The target is a bacterial DUF4258 domain-containing protein.

Target sequence: MMEPLRLDYTRHAVHAMEERMIPREWVESAVEEPALRTTDPNVPEAERFFRRVPERGDRVLRVVVNTRVVPWRVVSVFFDRSKRGEL

Starting minibinder sequence: QLLRRYRYRYRYRRLIVPIPGQEEEEEVDVVLDLDDDGYYYITYYYPESDDPDDYYEIVGNPDSDTVQEFLRLMQ

In silico complex, binder last:
């Protein structure tokens, strides 16, 4: 049983999503059901969420989220080439 | 507005640097974005790639060691 995840977004994240044609649904899926979730070494309040995106050739989406605020705030979204084929 | 009061973008061409999370140094173009959201963004582009999704990004607080070291190198 799932409730819709509520996320806030920085302007940087929104611009990246628009520029790379990444719908919010892919970001929400990565945060809700990540294949890998790690701390971010450069942003102590943030975590990295990784999920494969079948619609984009199974590339791995990396989403960086500040999880110390409510709602959680997405700060970075891009396809992490180093994870391709690994998740 | 092309430029915002609180946002700067710096571009560095053909650096040979280690990219966090990768083992080897690579020749990259680097973009540093200073945004008004409290974060610094360091984006590494691969000049030989024709794939627009082919880049790597690091987010950092201004106080992080990674960001401070980068800023000092790029002065």
């Amino acid at each position: 049983m799932m409730e819709p995840l509520r996320l806030d977004y920085t302007r940087h994240a929104v611009h990246a999503m628009e520029e790379r044609m990444i719908p919010r649904e892919w970001v929400e899926s990565a945060v809700e059901e990540p294949a890998l979730r790690t701390t971010d070494p450069n942003v102590p309040e943030a975590e990295r969420f990784f999920r494969r995106v079948p619609e984009r050739g199974d590339r791995v989406l990396r989403v960086v989220v500040n999880t110390r605020v409510v709602p959680w705030r997405v700060v970075s979204v891009f396809f992490d080439r180093s994870k391709r084929g690994e998740l | 507005q092309l430029l915002r009061r609180y946002r700067y973008r710096y571009r560095y061409r053909r650096l040979i640097v280690p990219i966090p999370g990768q083992e080897e140094e690579e020749e990259v173009d680097v973009v540093l974005d200073l945004d008004d959201d409290g974060y610094y963004y360091i984006t590494y582009y691969y000049p030989e790639s024709d794939d627009p999704d082919d880049y790597y990004e690091i987010v950092g607080n201004p106080d992080s060691d990674t960001v401070q070291e980068f800023l000092r190198l790029m002065q």

All structures and binding outcomes here are computed predictions, not measurements.

Q: The binder's Y56 hydrogen-bonds to target R62 and rests against F78 and D80. What does Y to R at position 56 do?

A: Computed binding holds steady, so tyrosine stays. Arginine still touches target F78 and forms a salt bridge with D80, a gain perhaps offset by repulsion from nearby R62.

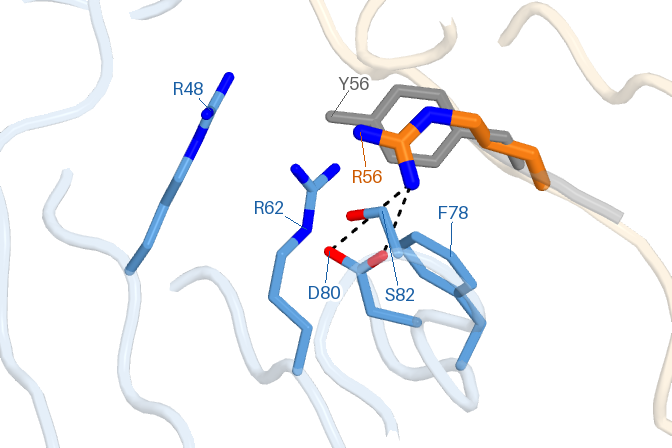
Y to R at position 56, with the old side chain gray, the new one orange, and target R48, R62, F78, D80 and S82 blue. Dashes in these pictures mark polar contacts in a single prediction; the description keeps to bonds found in a majority of the models.

Q: What about Y to F at position 56, which removes only the hydroxyl?

A: This is predicted to be harmless but is not kept. The ring still lies against target F78 and D80, suggesting that the lost hydrogen bond to R62 is dispensable.

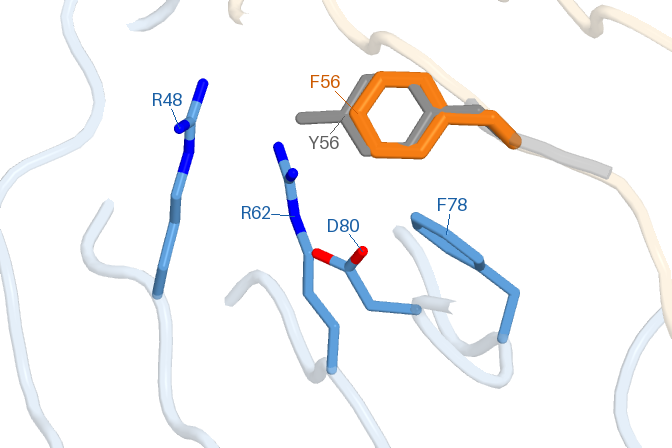
Y to F at position 56, with target R48, R62, F78 and D80.

Q: On the same binder strand, I58 only grazes target N42 and R62. How does I to Y at position 58 fare?

A: The model finds little difference, and isoleucine remains. Tyrosine hydrogen-bonds to target N42, but hydrogen bonds to target N66 and E45 disappear elsewhere, possibly cancelling the benefit.

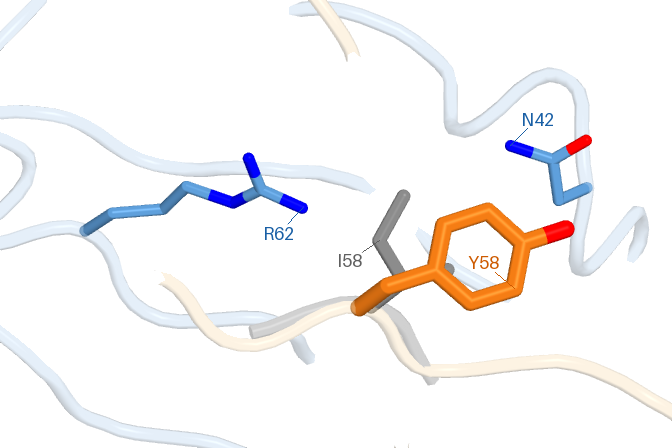
I to Y at position 58, with target N42 and R62.

Q: T66, in the binder's helix, hydrogen-bonds to target N42. What follows from T to H at position 66?

A: Computed binding is about the same, so threonine stays. Histidine hardly reaches target N42, which suggests that this hydrogen bond contributes little.

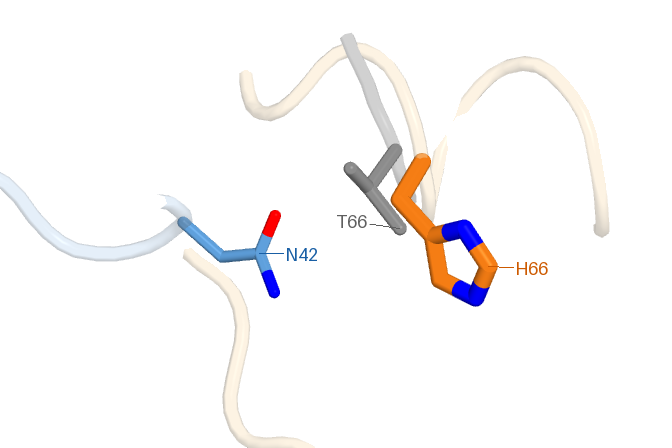
T to H at position 66, with target N42.

Q: The binder's strand residue E57 hydrogen-bonds to target H12 and S76 and touches F78. What does E to M at position 57 do?

A: The substitution is predicted to be harmless and is not adopted. Methionine loses the side-chain hydrogen bonds, but keeps the packing against target H12 and F78 and a backbone hydrogen bond to R62, which may suffice.

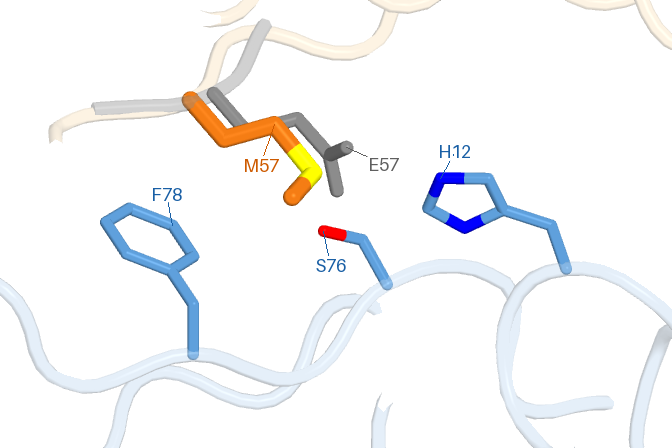
E to M at position 57, with target H12, S76 and F78.

Q: R5, in a binder loop, makes no lasting contact with the target. How does R to F at position 5 fare?

A: Computed binding goes up, and this becomes the working design. Phenylalanine settles against R11, H12 and H15 on a target helix, while binder L3 and Y6 also engage that helix. The new packing seems to outweigh the salt bridges lost between target R11 and binder D35 and D36.

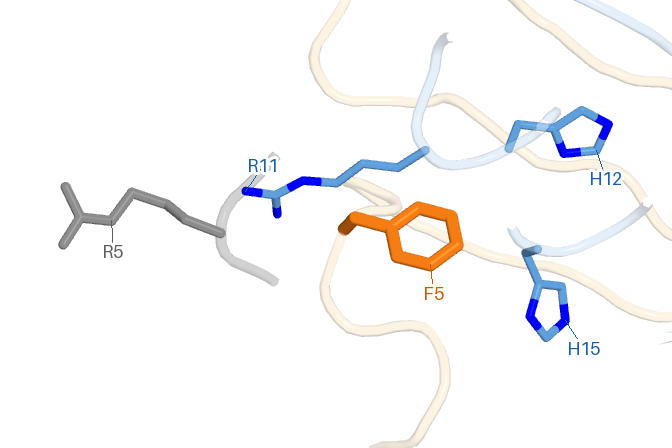
R to F at position 5, with the old binder laid onto the new pose beside target R11, H12 and H15.

Q: The binder's loop residue D37 forms a salt bridge with target R73. What comes of D to E at position 37?

A: It is predicted to be helpful and joins the working design. Glutamate preserves the salt bridge and also touches target T10, probably thanks to the reach of its extra methylene group.

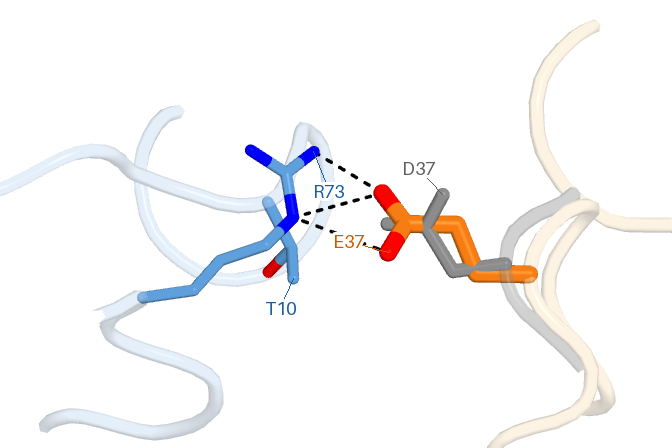
D to E at position 37, with target T10 and R73.

Q: Binder F5 lies against target R11, H12 and H15. With E37 in place, what does F to R at position 5 do?

A: The design is less likely to bind, by the model, so phenylalanine stays. Arginine touches target R11 and H15 but misses H12, and its positive charge may be unwelcome beside R11.

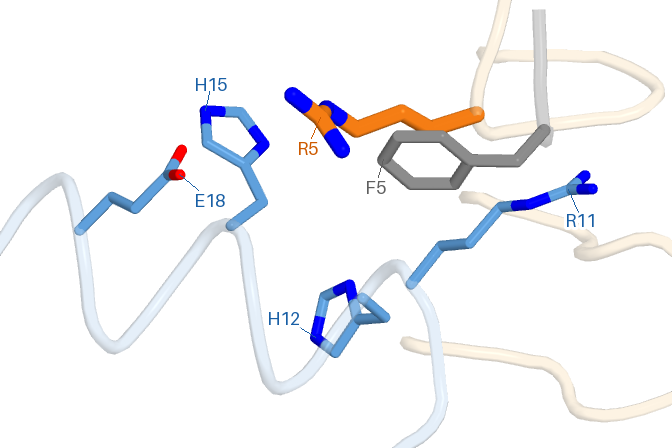
F to R at position 5, with target R11, H12, H15 and E18.

Q: What if that ring is trimmed to a methyl group, with F to A at position 5?

A: Computed binding goes down, and the substitution is dropped. Alanine merely brushes target R11. Avoiding positive charge is apparently not enough, and the ring's broad surface likely matters.

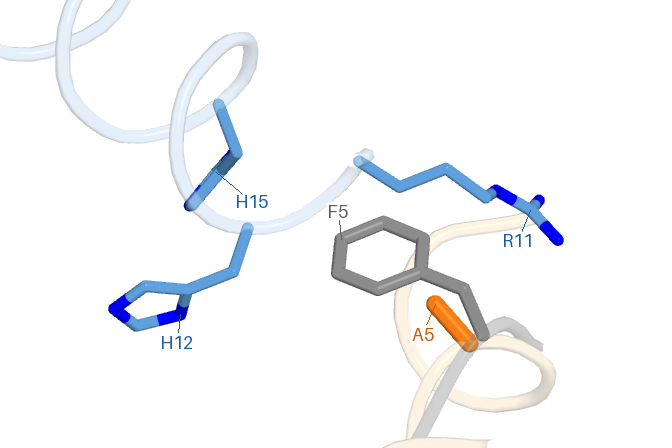
F to A at position 5, with target R11, H12 and H15.

Q: Y46, in a binder loop, leans on target R81. How does Y to D at position 46 fare?

A: This is predicted to be harmful and is discarded. Aspartate forms a salt bridge with target R81, but binder P52 loses its packing against target R20, as does binder Y56 against target R62 and D80. Those shifts may cost more than the charge pair returns.

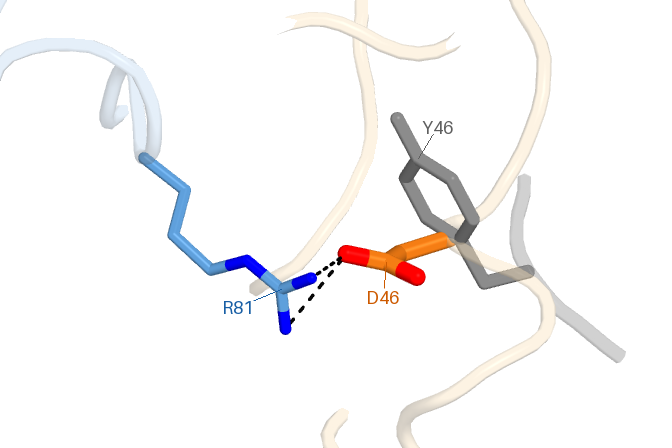
Y to D at position 46, with target R81.

Q: At the same site beside target R81, what does Y to P at position 46 do?

A: Computed binding scarcely moves, and tyrosine stays. Proline has no stable contact with the target, so the previous trial probably reflects a cost of adding aspartate more than of losing the ring.

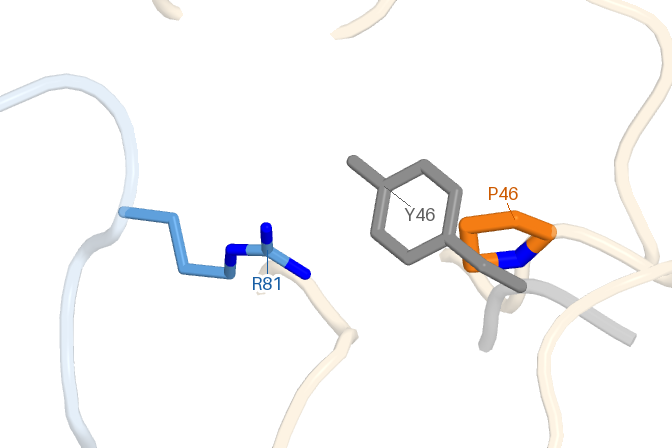
Y to P at position 46, with target R81.

Q: The binder's loop residue D51 forms a salt bridge with target R59. What follows from D to E at position 51?

A: It is predicted to be harmless but is not carried forward. Glutamate loses the salt bridge. Binder D53, which also pairs with target R59, adds a backbone hydrogen bond to it and may compensate.

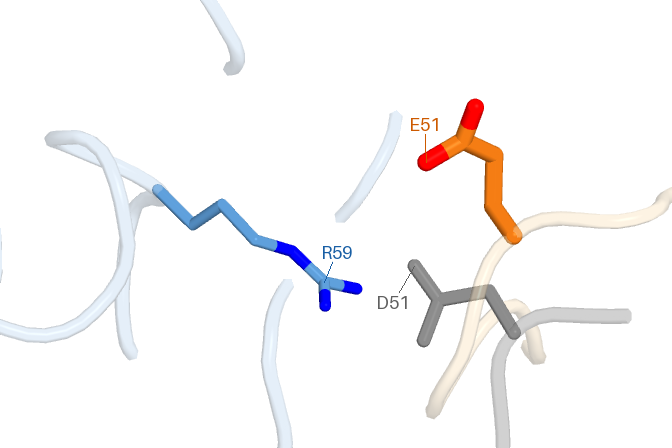
D to E at position 51, with target R59.

Q: N61, in a binder loop, skims target N42, V43, P44 and E45. What does N to I at position 61 do?

A: The design is about as likely to bind, by the model, and asparagine remains. Isoleucine nestles against target V43 and P44, a reasonable nonpolar match that seems to add little.

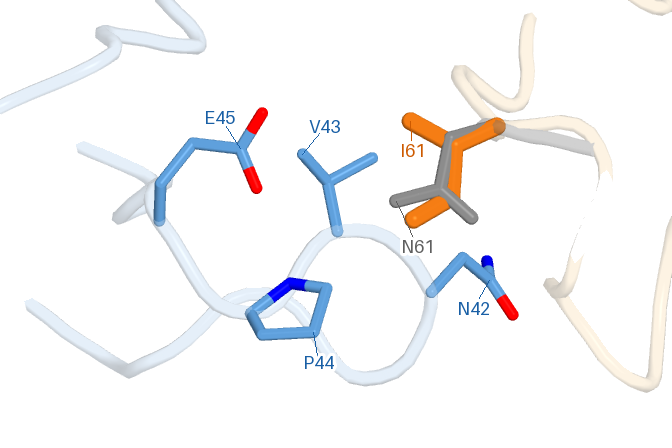
N to I at position 61, with target N42, V43, P44 and E45.

Q: The binder's strand residue Y41 sits against target H12 and V75. How does Y to F at position 41 fare?

A: Computed binding stays level, leaving the working design unchanged. Phenylalanine touches the same residues, so the ring probably matters more than the hydroxyl.

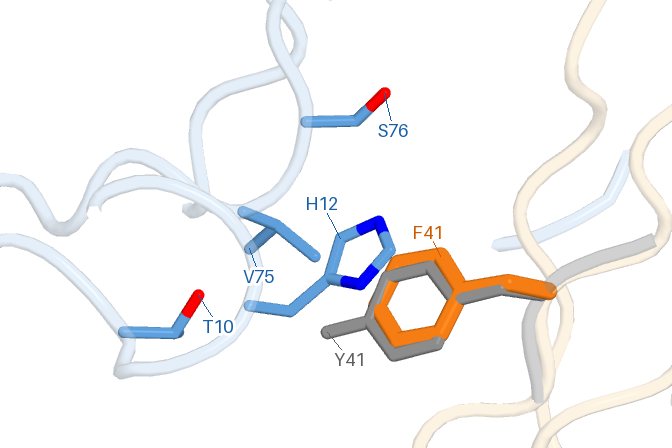
Y to F at position 41, with target T10, H12, V75 and S76.

Q: Binder T66 still hydrogen-bonds to target N42. What comes of T to I at position 66?

A: The design is more likely to bind, by the model, and isoleucine is kept. It only grazes target N42, and binder S64 loses its packing there. The contacts do not explain the gain, especially as histidine touched just as lightly without benefit.

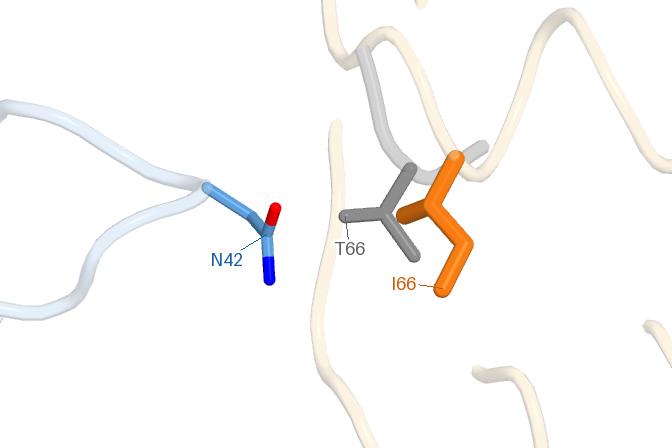
T to I at position 66, with target N42.

Q: Q1, at the binder's amino terminus, has no persistent target contact. What does Q to N at position 1 do?

A: This is predicted to be harmless and is not retained. Asparagine also stays clear of the target, which likely explains the result.

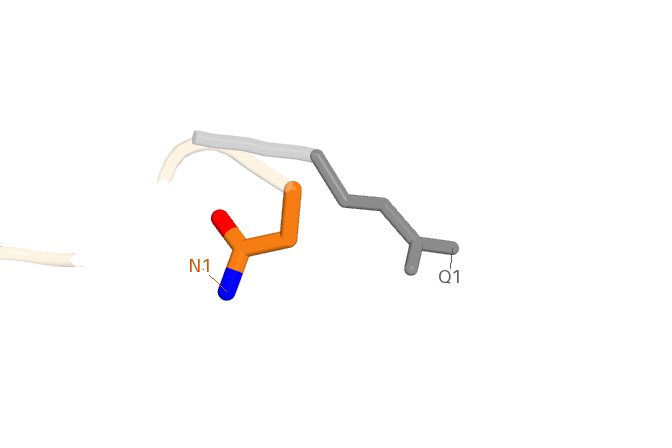
Q to N at position 1, with no target residue close enough to draw.

The best design carries R to F at position 5, D to E at position 37 and T to I at position 66. By the model, it is far more likely to bind than the starting design, and its interface is predicted with confidence.

Final sequence: QLLRFYRYRYRYRRLIVPIPGQEEEEEVDVVLDLDDEGYYYITYYYPESDDPDDYYEIVGNPDSDIVQEFLRLMQ

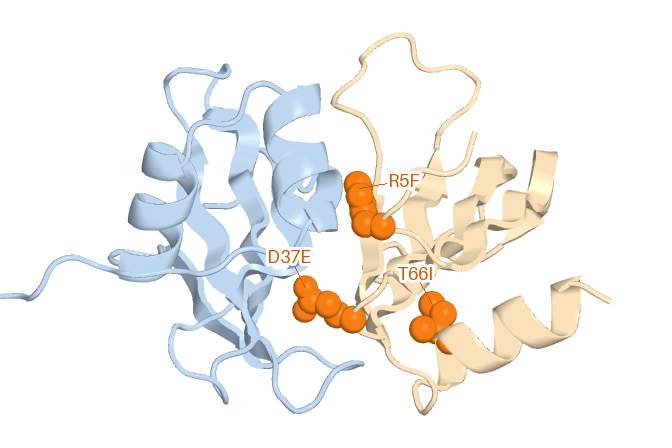
The final complex, with the target pale blue, the binder pale orange and the substituted side chains as orange spheres.

The predictions favor an aromatic ring at binder position 5 against target R11, H12 and H15, glutamate at 37 reaching target T10 and R73, and isoleucine at 66, for unclear reasons. In the rest of the modelled interface, binder Y39, Y41 and V59 cover target V75, binder residues 55 to 57 gather around target F78, and binder D36, D51, D53 and D54 pair with target arginines.

Positions 41, 56 and 57 tolerate the substitutions tried, all of which preserve their main packing, while added contacts at 58 and 61 bring no computed gain. The choices to avoid, by the model, are arginine or alanine at 5 and aspartate at 46, even though that aspartate forms a salt bridge.